Biochemist: The target is an ASCH domain-containing protein from Candidatus Yanofskybacteria: MKRLNFVDEALIPIILGKKRITIRKYREGSHDVTFAQILRAEFPCGLGLLIRVTNTPDKTPLKMLSQDTLERDGYANHEEALADLKNFYPYLTMESDVIAISFEPLGYSISFEDQPLIDARDVAFPAW

The starting binder is a nanobody, numbered sequentially along its chain: EVQLVESGGGLVQAGGSLRLSCVASGIDISNDELAWYRQPPGNERDWVATIYKTDKYYADSVKGRFTVSRDNAKNTLYLQMNSLEPEDTATYYCWDVDRLIWGQGTLVTVSS

Predicted structure:
């Protein structure tokens, strides 16, 4: 199963529906995913969940991304997206090719190193 | 166990050279984008260089003096540092950009 790495801070936004697109630096053969493909979203802490690709991703200059695409990854504008991407790719520019992968969680099961851990729908929040 | 371990740091005179190594264990880094960062004393971590396949990128402050390279057979990332200056004094870290894993760091001190 193909895997897609996220920062730990992305887990909650993905579960809550605030993040449904991930914008990546384009690298031939690196993020080569297709419509309806199932991936494991992985986090450095060892957690993961299954996601399904919901678009046909293609490379695009960062400056050419739509406002909708930016907002679905959680960015207000292209400048915010570039600033965040430069934390990983300091040489990146507005002219650089990126790929926007649209996705949805495939259920609410969260695993640790491929072992089932919890169902996100079953998590009890503390009452205040 | 997955880890990145830097080595090769030490004390060097200005104008000197050092070669840093970063050895990966528990993972194969052959197809990964890899980077060097440095943290000068009392400052934030700064980008130094990145390598992906044959593509190499450098911060302006180190261009022409530093060379990033890799040896996939040894699962190792290198940083060749030439013409060292006191402002190059920092803890140097390797970073696997794809896996989001940092090494522990190796201290480089450049004396005048």
């Amino acid at each position: 199963m193909k895997r897609l790495n996220f920062v730990d801070e992305a887990l909650i936004p993905i579960i809550l529906g605030k993040k449904r697109i991930t914008i990546r630096k384009y690298r031939e053969g690196s993020h080569d995913v297709t419509f309806a493909q199932i991936l494991r979203a992985e986090f450095p802490c060892g957690l993961g969940l299954l996601i399904r690709v919901t678009n046909t991703p293609d490379k695009t200059p960062l400056k050419m991304l739509s406002q909708d695409t930016l907002e679905r990854d959680g960015y207000a504008n292209h400048e915010e997206a570039l600033a965040d991407l430069k934390n990983f790719y300091p040489y990146l520019t507005m002219e650089s090719d990126v790929i926007a992968i649209s996705f949805e969680p495939l259920g609410y099961s969260i695993s640790f190193e491929d072992q089932p851990l919890i169902d996100a729908r079953d998590v009890a929040f503390p009452a205040w | 166990e997955v880890q990145l371990v830097e080595s090769g740091g030490g004390l060097v005179q200005a104008g000197g050279s050092l070669r840093l190594s970063c050895v990966a264990s528990g993972i194969d880094i052959s197809n990964d984008e890899l980077a060097w960062y440095r943290q000068p004393p009392g400052n934030e971590r700064d980008w130094v260089a990145t390598i992906y396949k044959t593509d190499k990128y450098y911060a302006d402050s180190v261009k022409g003096r530093f060379t990033v390279s890799r040896d996939n057979a040894k699962n190792t990332l290198y940083l060749q540092m030439n013409s060292l200056e006191p402002e190059d004094t920092a803890t140097y870290y390797c970073w696997d950009v794809d896996r989001l894993i940092w090494g522990q760091g190796t201290l480089v001190t450049v004396s005048s």

How does it sit?

Structural biologist: All structures and binding changes here are computed, not measured. In CDR3, Leu100 rests against the target's Phe6, Val7, Pro44 and Phe88, Val97 meets its Phe88 and Tyr89, and Asp98 pairs with its Arg27. In CDR1, Glu33 forms salt bridges with target Lys25 and Arg27. The binder's Tyr52 also lies against that arginine, while its Trp47, Thr50 and Tyr57 gather around target Tyr91.

Biochemist: Does glycine in place of the binder's Lys53 give better affinity?

Structural biologist: No, predicted affinity is about equal. This CDR2 lysine only grazes target Glu28, and glycine makes no lasting contact. Binder Leu100 also slips off target Pro44. The starting design remains the current lead.

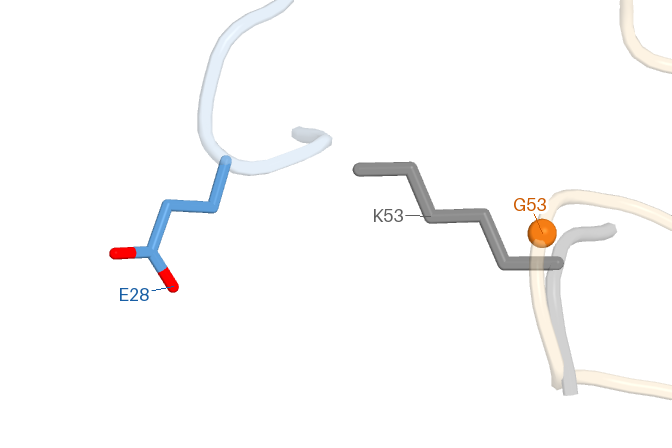
Glycine (new, orange) in place of Lys53 (old, gray), near target Glu28 (blue). These views use one predicted model apiece and draw its polar contacts as dashes; a bond that most other predictions lack is treated as absent in the text.

Biochemist: Will the target be bound less tightly with tryptophan in place of Tyr57?

Structural biologist: No, equally tightly in the model. Either ring at this CDR2 position leans on target Tyr91, and the larger one finds no new partner. Tyrosine stays.

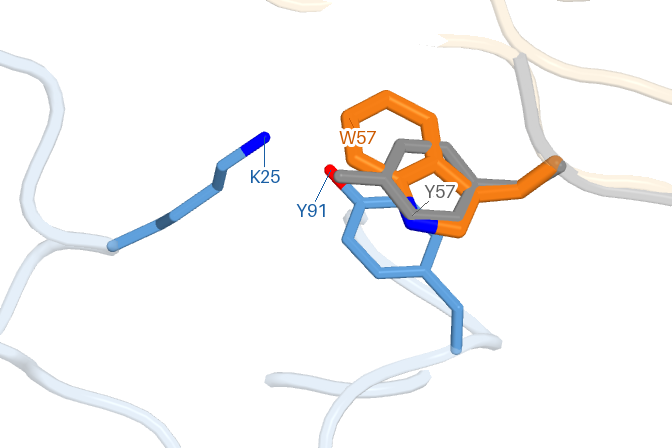
Tryptophan in place of Tyr57, with target Lys25 and Tyr91.

Biochemist: How would you classify the variant with histidine in place of Tyr57 and lysine in place of Arg99?

Structural biologist: As affinity-enhancing, by prediction, and it becomes the current lead. Histidine keeps the contact with target Tyr91, and the CDR3 lysine, like arginine, only brushes target Asn5. The contacts don't explain the gain, and neither change can be credited alone.

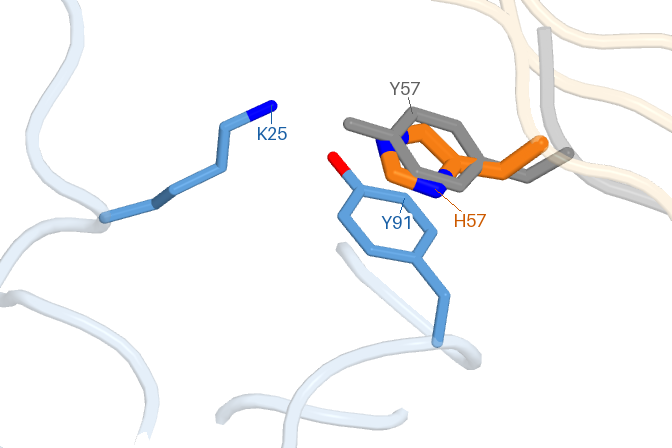
Histidine in place of Tyr57, with target Lys25 and Tyr91.

Biochemist: On this background, is the effect of glycine in place of Lys53 positive, negative or null?

Structural biologist: Null, as computed. Lysine now donates a hydrogen bond to the backbone of target Glu28, but glycine gives that up at no apparent net cost. The change isn't kept.

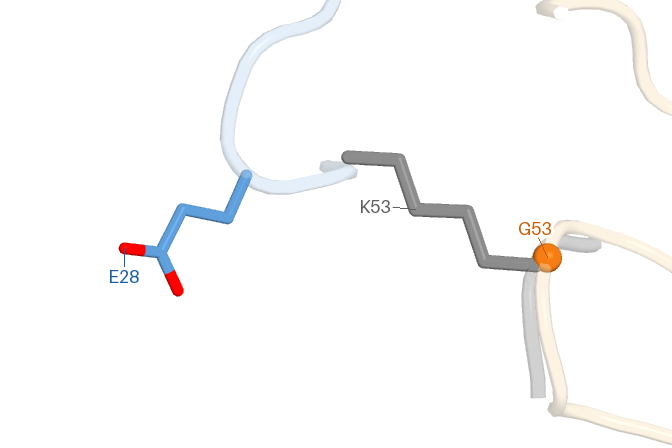
Glycine in place of Lys53, beside target Glu28.

Biochemist: Does glutamate in place of Asp98 improve on the current lead?

Structural biologist: No, predicted affinity is poorer. Both acids form a salt bridge with target Arg27 and a backbone hydrogen bond to target Asn5, but binder Lys53 loses its bond to target Glu28. Perhaps accommodating the longer side chain shifts the fit.

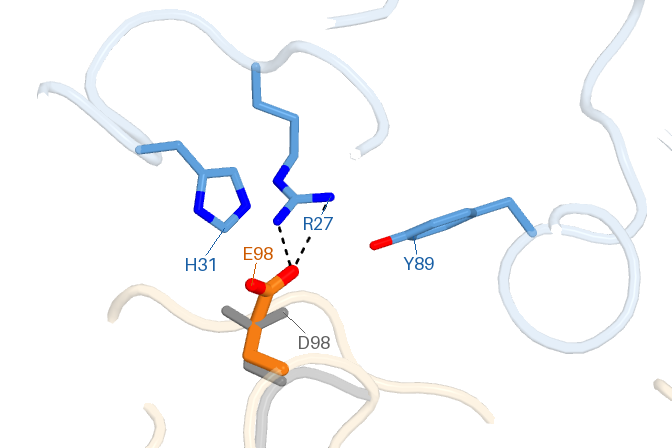
Glutamate in place of Asp98, with target Arg27, His31 and Tyr89.

Biochemist: Will binding loosen with glutamate in place of Tyr52 and isoleucine in place of Leu100?

Structural biologist: No, it is expected to be about as tight. Glutamate still lies along target Arg27 and adds salt bridges to it and to target Lys25. Isoleucine keeps the target's Val7 and Pro44 but trades its Phe88 for Phe6. The effects may cancel or both be small, and neither change is carried forward.

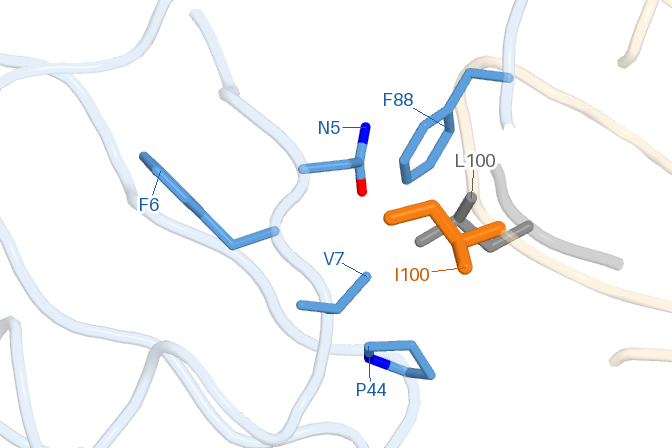
Isoleucine in place of Leu100, among target Phe6, Val7, Pro44 and Phe88.

Biochemist: Is phenylalanine in place of Tyr52 affinity-enhancing, affinity-reducing or neutral?

Structural biologist: Neutral in the prediction, so the current lead stands. The ring rests on target Arg27 as before, suggesting that the hydroxyl contributes little.

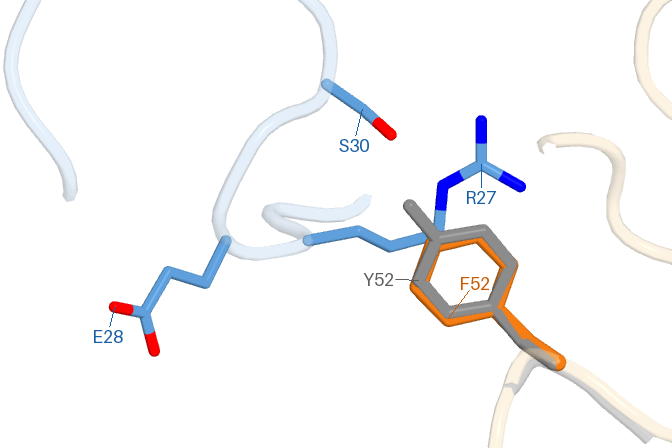
Phenylalanine in place of Tyr52, with target Arg27, Glu28 and Ser30.

Biochemist: And what is the effect of glycine in place of Tyr52?

Structural biologist: Positive for predicted affinity, making this the current lead. The ring's contact with target Arg27 disappears, as does the bond from binder Lys53 to target Glu28. However, binder Asp55 gains a salt bridge with target Lys25, and binder Leu100 reaches target Asn5. Removing bulk from CDR2 may let the surrounding surfaces settle together.

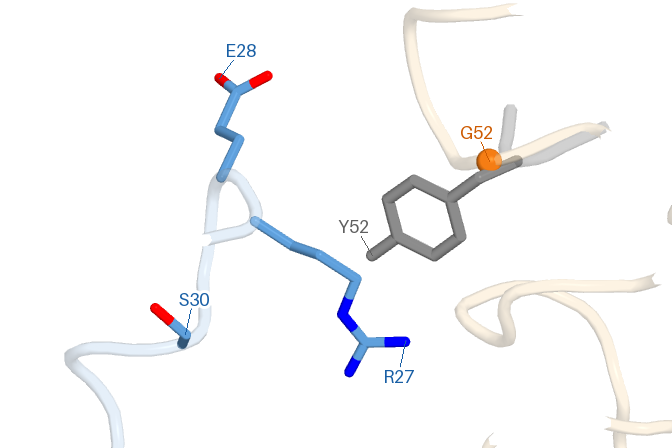
Glycine in place of Tyr52, with target Arg27, Glu28 and Ser30.

Biochemist: With that glycine next door, does glycine in place of Lys53 give better affinity?

Structural biologist: Yes, modelled affinity is better, and this becomes the current lead. A glancing contact with target Glu28 gives way to one with target Arg27, and binder Glu33 loses its salt bridge to target Lys25, none of which explains a gain. Since the same change is neutral beside tyrosine, adjacent glycines may allow a loop shape that one alone cannot.

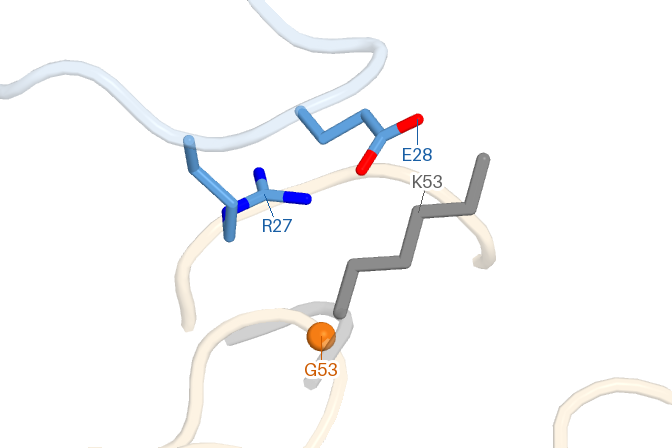
Glycine in place of Lys53, near target Arg27 and Glu28.

Biochemist: Will the target be held less tightly with tryptophan in place of His57 and tyrosine in place of Leu100?

Structural biologist: Yes, far less tightly, by prediction. Tryptophan keeps target Tyr91 and adds target Lys25, while tyrosine touches the same residues as leucine. No lost contact accounts for it. The larger rings may fit awkwardly, but I can't assign the drop to either.

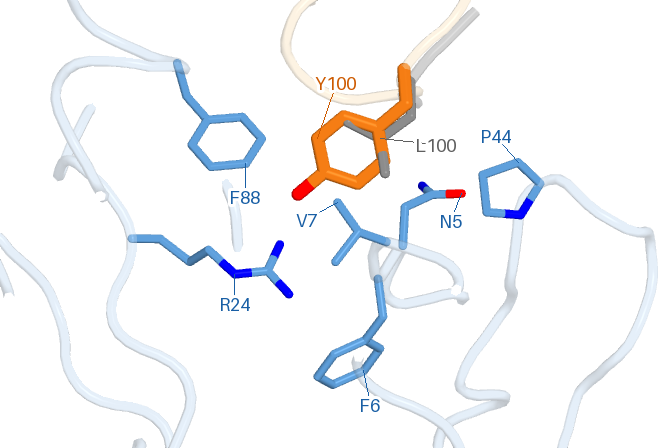
Tyrosine in place of Leu100, with target Phe6, Val7, Arg24, Pro44 and Phe88.

Biochemist: How would you classify glutamate in place of Leu100?

Structural biologist: Strongly affinity-reducing in the model. Leucine nestles among target Asn5, Phe6, Val7, Pro44 and Phe88, and glutamate retains only the last. A charge probably suits this largely nonpolar patch poorly. Binder Glu33 regains its salt bridge with target Lys25, but that doesn't compensate.

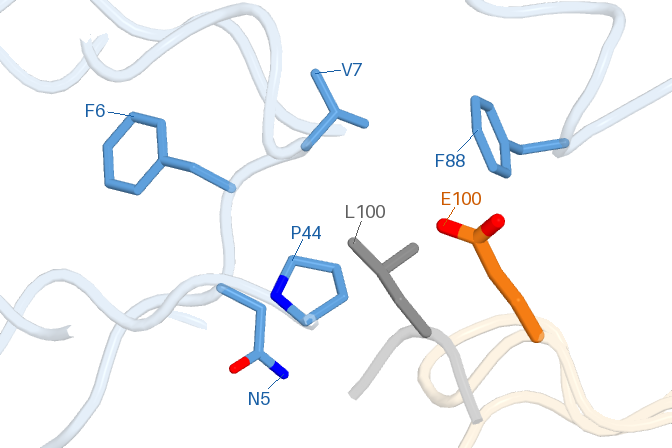
Glutamate in place of Leu100, with target Asn5, Phe6, Val7, Pro44 and Phe88.

Biochemist: Is the effect of proline in place of Asp32 positive, negative or null?

Structural biologist: Negative, as predicted binding weakens. Both residues only skim target Arg27, so direct contacts say little. Proline removes a negative charge and constrains the CDR1 backbone, and either could matter.

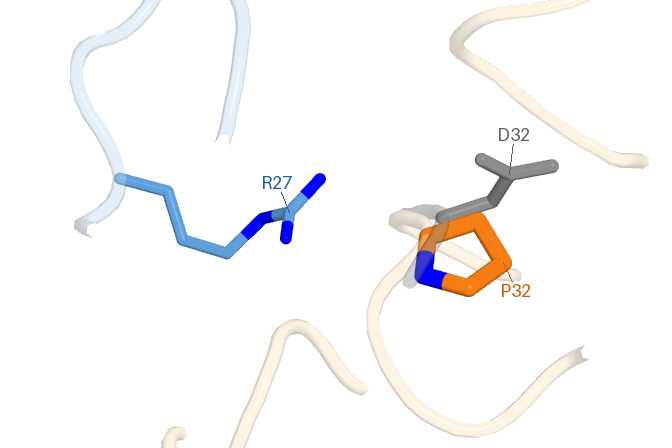
Proline in place of Asp32, near target Arg27.

Biochemist: Do glutamate in place of Asp32 and glutamine in place of Glu33 together improve affinity?

Structural biologist: No, computed affinity is poorer. Binder position 32 still hardly reaches target Arg27, and glutamine preserves the packing on target Tyr89 and the hydrogen bond to target Tyr91. Losing a negative charge near the target's basic residues may hurt, though this pair alone can't establish that.

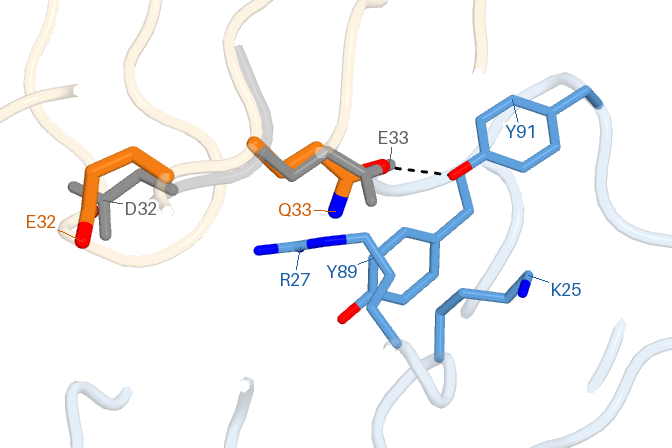
Glutamate in place of Asp32 and glutamine in place of Glu33, with target Lys25, Arg27, Tyr89 and Tyr91.

Biochemist: Will binding be weaker with arginine in place of Asp32?

Structural biologist: Yes, it is predicted to be weaker. Contact with target Arg27 stays marginal, and the binder's Asn31, Glu33 and Lys99 even gain polar contacts with the target's Glu28, Lys25 and Glu42, respectively. Placing a positive charge near the target's arginine may outweigh those gains.

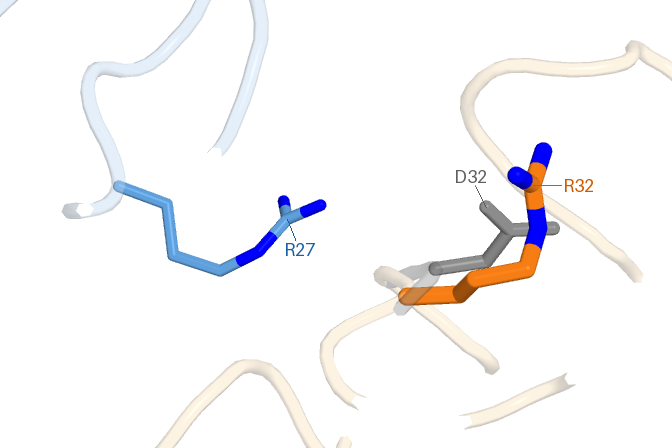
Arginine in place of Asp32, near target Arg27.

Biochemist: Where does glutamate in place of Asp32 fall on its own?

Structural biologist: It is modelled as neutral, so aspartate stays. The fringe contact with target Arg27 persists, and binder Glu33 pairs with target Lys25 again. Either acid seems acceptable here, which points to the glutamine as the liability in the earlier pair.

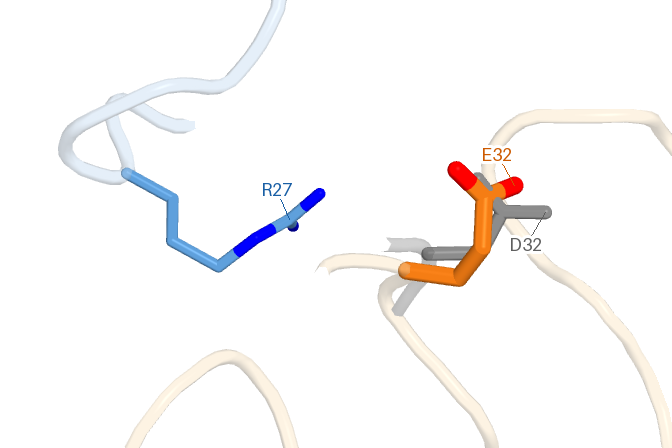
Glutamate in place of Asp32, near target Arg27.

Biochemist: What is the effect of glycine in place of His57 together with valine in place of Trp95?

Structural biologist: Strongly negative for predicted affinity. Histidine lies against target Tyr91 and the CDR3 tryptophan against target Phe88, whereas neither replacement holds a contact. Lost aromatic packing is the likely cause, though each change's share is unknown. The returning salt bridge between binder Glu33 and target Lys25 doesn't rescue it.

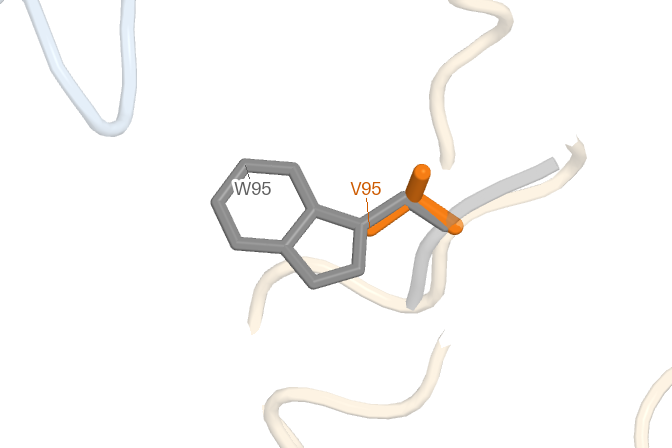
Valine in place of Trp95, with the old binder laid onto the new pose and no target residue close enough to draw.

Biochemist: Does arginine in place of Gly52 give better affinity than the current lead has?

Structural biologist: No, far poorer in the prediction. Glycine scarcely meets target Arg27, while arginine presses against it, bringing two positive charges together. Repulsion, added to the restored bulk, is a plausible reason.

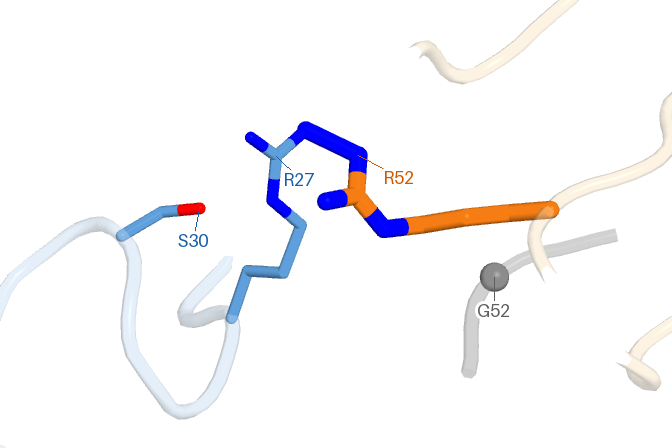
Arginine in place of Gly52, with target Arg27 and Ser30.

Biochemist: Will the target be bound less tightly with proline in place of Leu100?

Structural biologist: Yes, much less tightly, as modelled. All of leucine's contacts with the target's nonpolar patch vanish. Proline probably lacks the reach, and it may also distort CDR3.

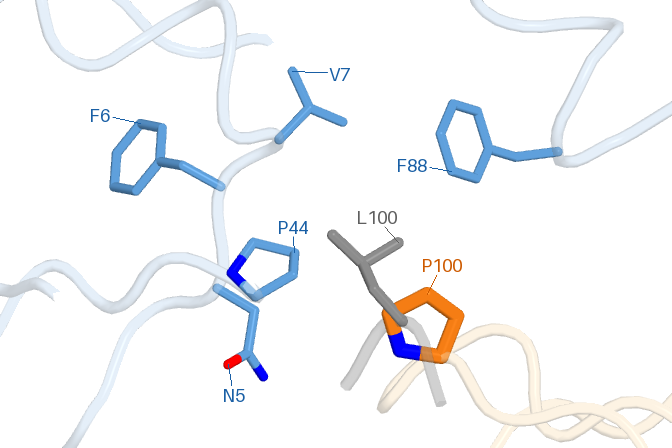
Proline in place of Leu100, with target Asn5, Phe6, Val7, Pro44 and Phe88.

Biochemist: How would you classify glutamine in place of Leu100?

Structural biologist: Sharply affinity-reducing, by prediction. Like glutamate, it keeps only target Phe88 among leucine's partners. Since glutamine is uncharged, the trouble appears to extend beyond charge to putting a polar group against a greasy surface.

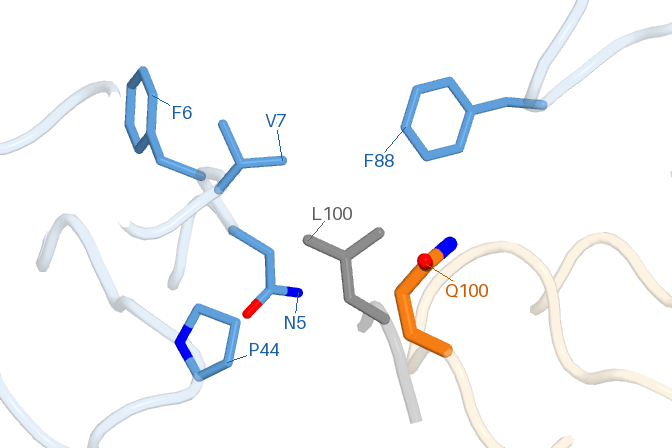
Glutamine in place of Leu100, with target Asn5, Phe6, Val7, Pro44 and Phe88.

Biochemist: Which design comes out best overall?

Structural biologist: The current lead, with this sequence: EVQLVESGGGLVQAGGSLRLSCVASGIDISNDELAWYRQPPGNERDWVATIGGTDKHYADSVKGRFTVSRDNAKNTLYLQMNSLEPEDTATYYCWDVDKLIWGQGTLVTVSS

It carries glycine in place of both Tyr52 and Lys53, histidine in place of Tyr57 and lysine in place of Arg99. It is predicted to bind far better than the starting design, and its interface is modelled with confidence.

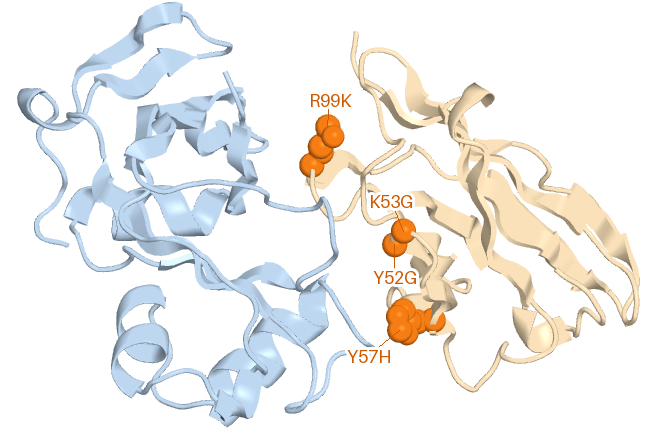
The final complex, with the target pale blue, the binder pale orange and the changed side chains as orange spheres.

Biochemist: So what does this target want from a binder?

Structural biologist: The predictions favor a branched, nonpolar side chain at binder position 100, with leucine covering the target's Asn5, Phe6, Val7, Pro44 and Phe88. They also favor packing along the target's aromatic stretch, where the binder's Trp95 and Val97 meet target Phe88, and its Trp47, Thr50 and His57 meet target Tyr91.

Around target Arg27, they prefer acids and room: on the binder, that means aspartate at 98, glutamate at 33, either acid at 32, and glycines at 52 and 53, the second helping only once the first is present. They argue against polar residues or proline at 100, proline at 32, arginine at 32 or 52, and stripping the rings from 57 and 95 together. An extra salt bridge elsewhere is not expected to make up for lost nonpolar packing.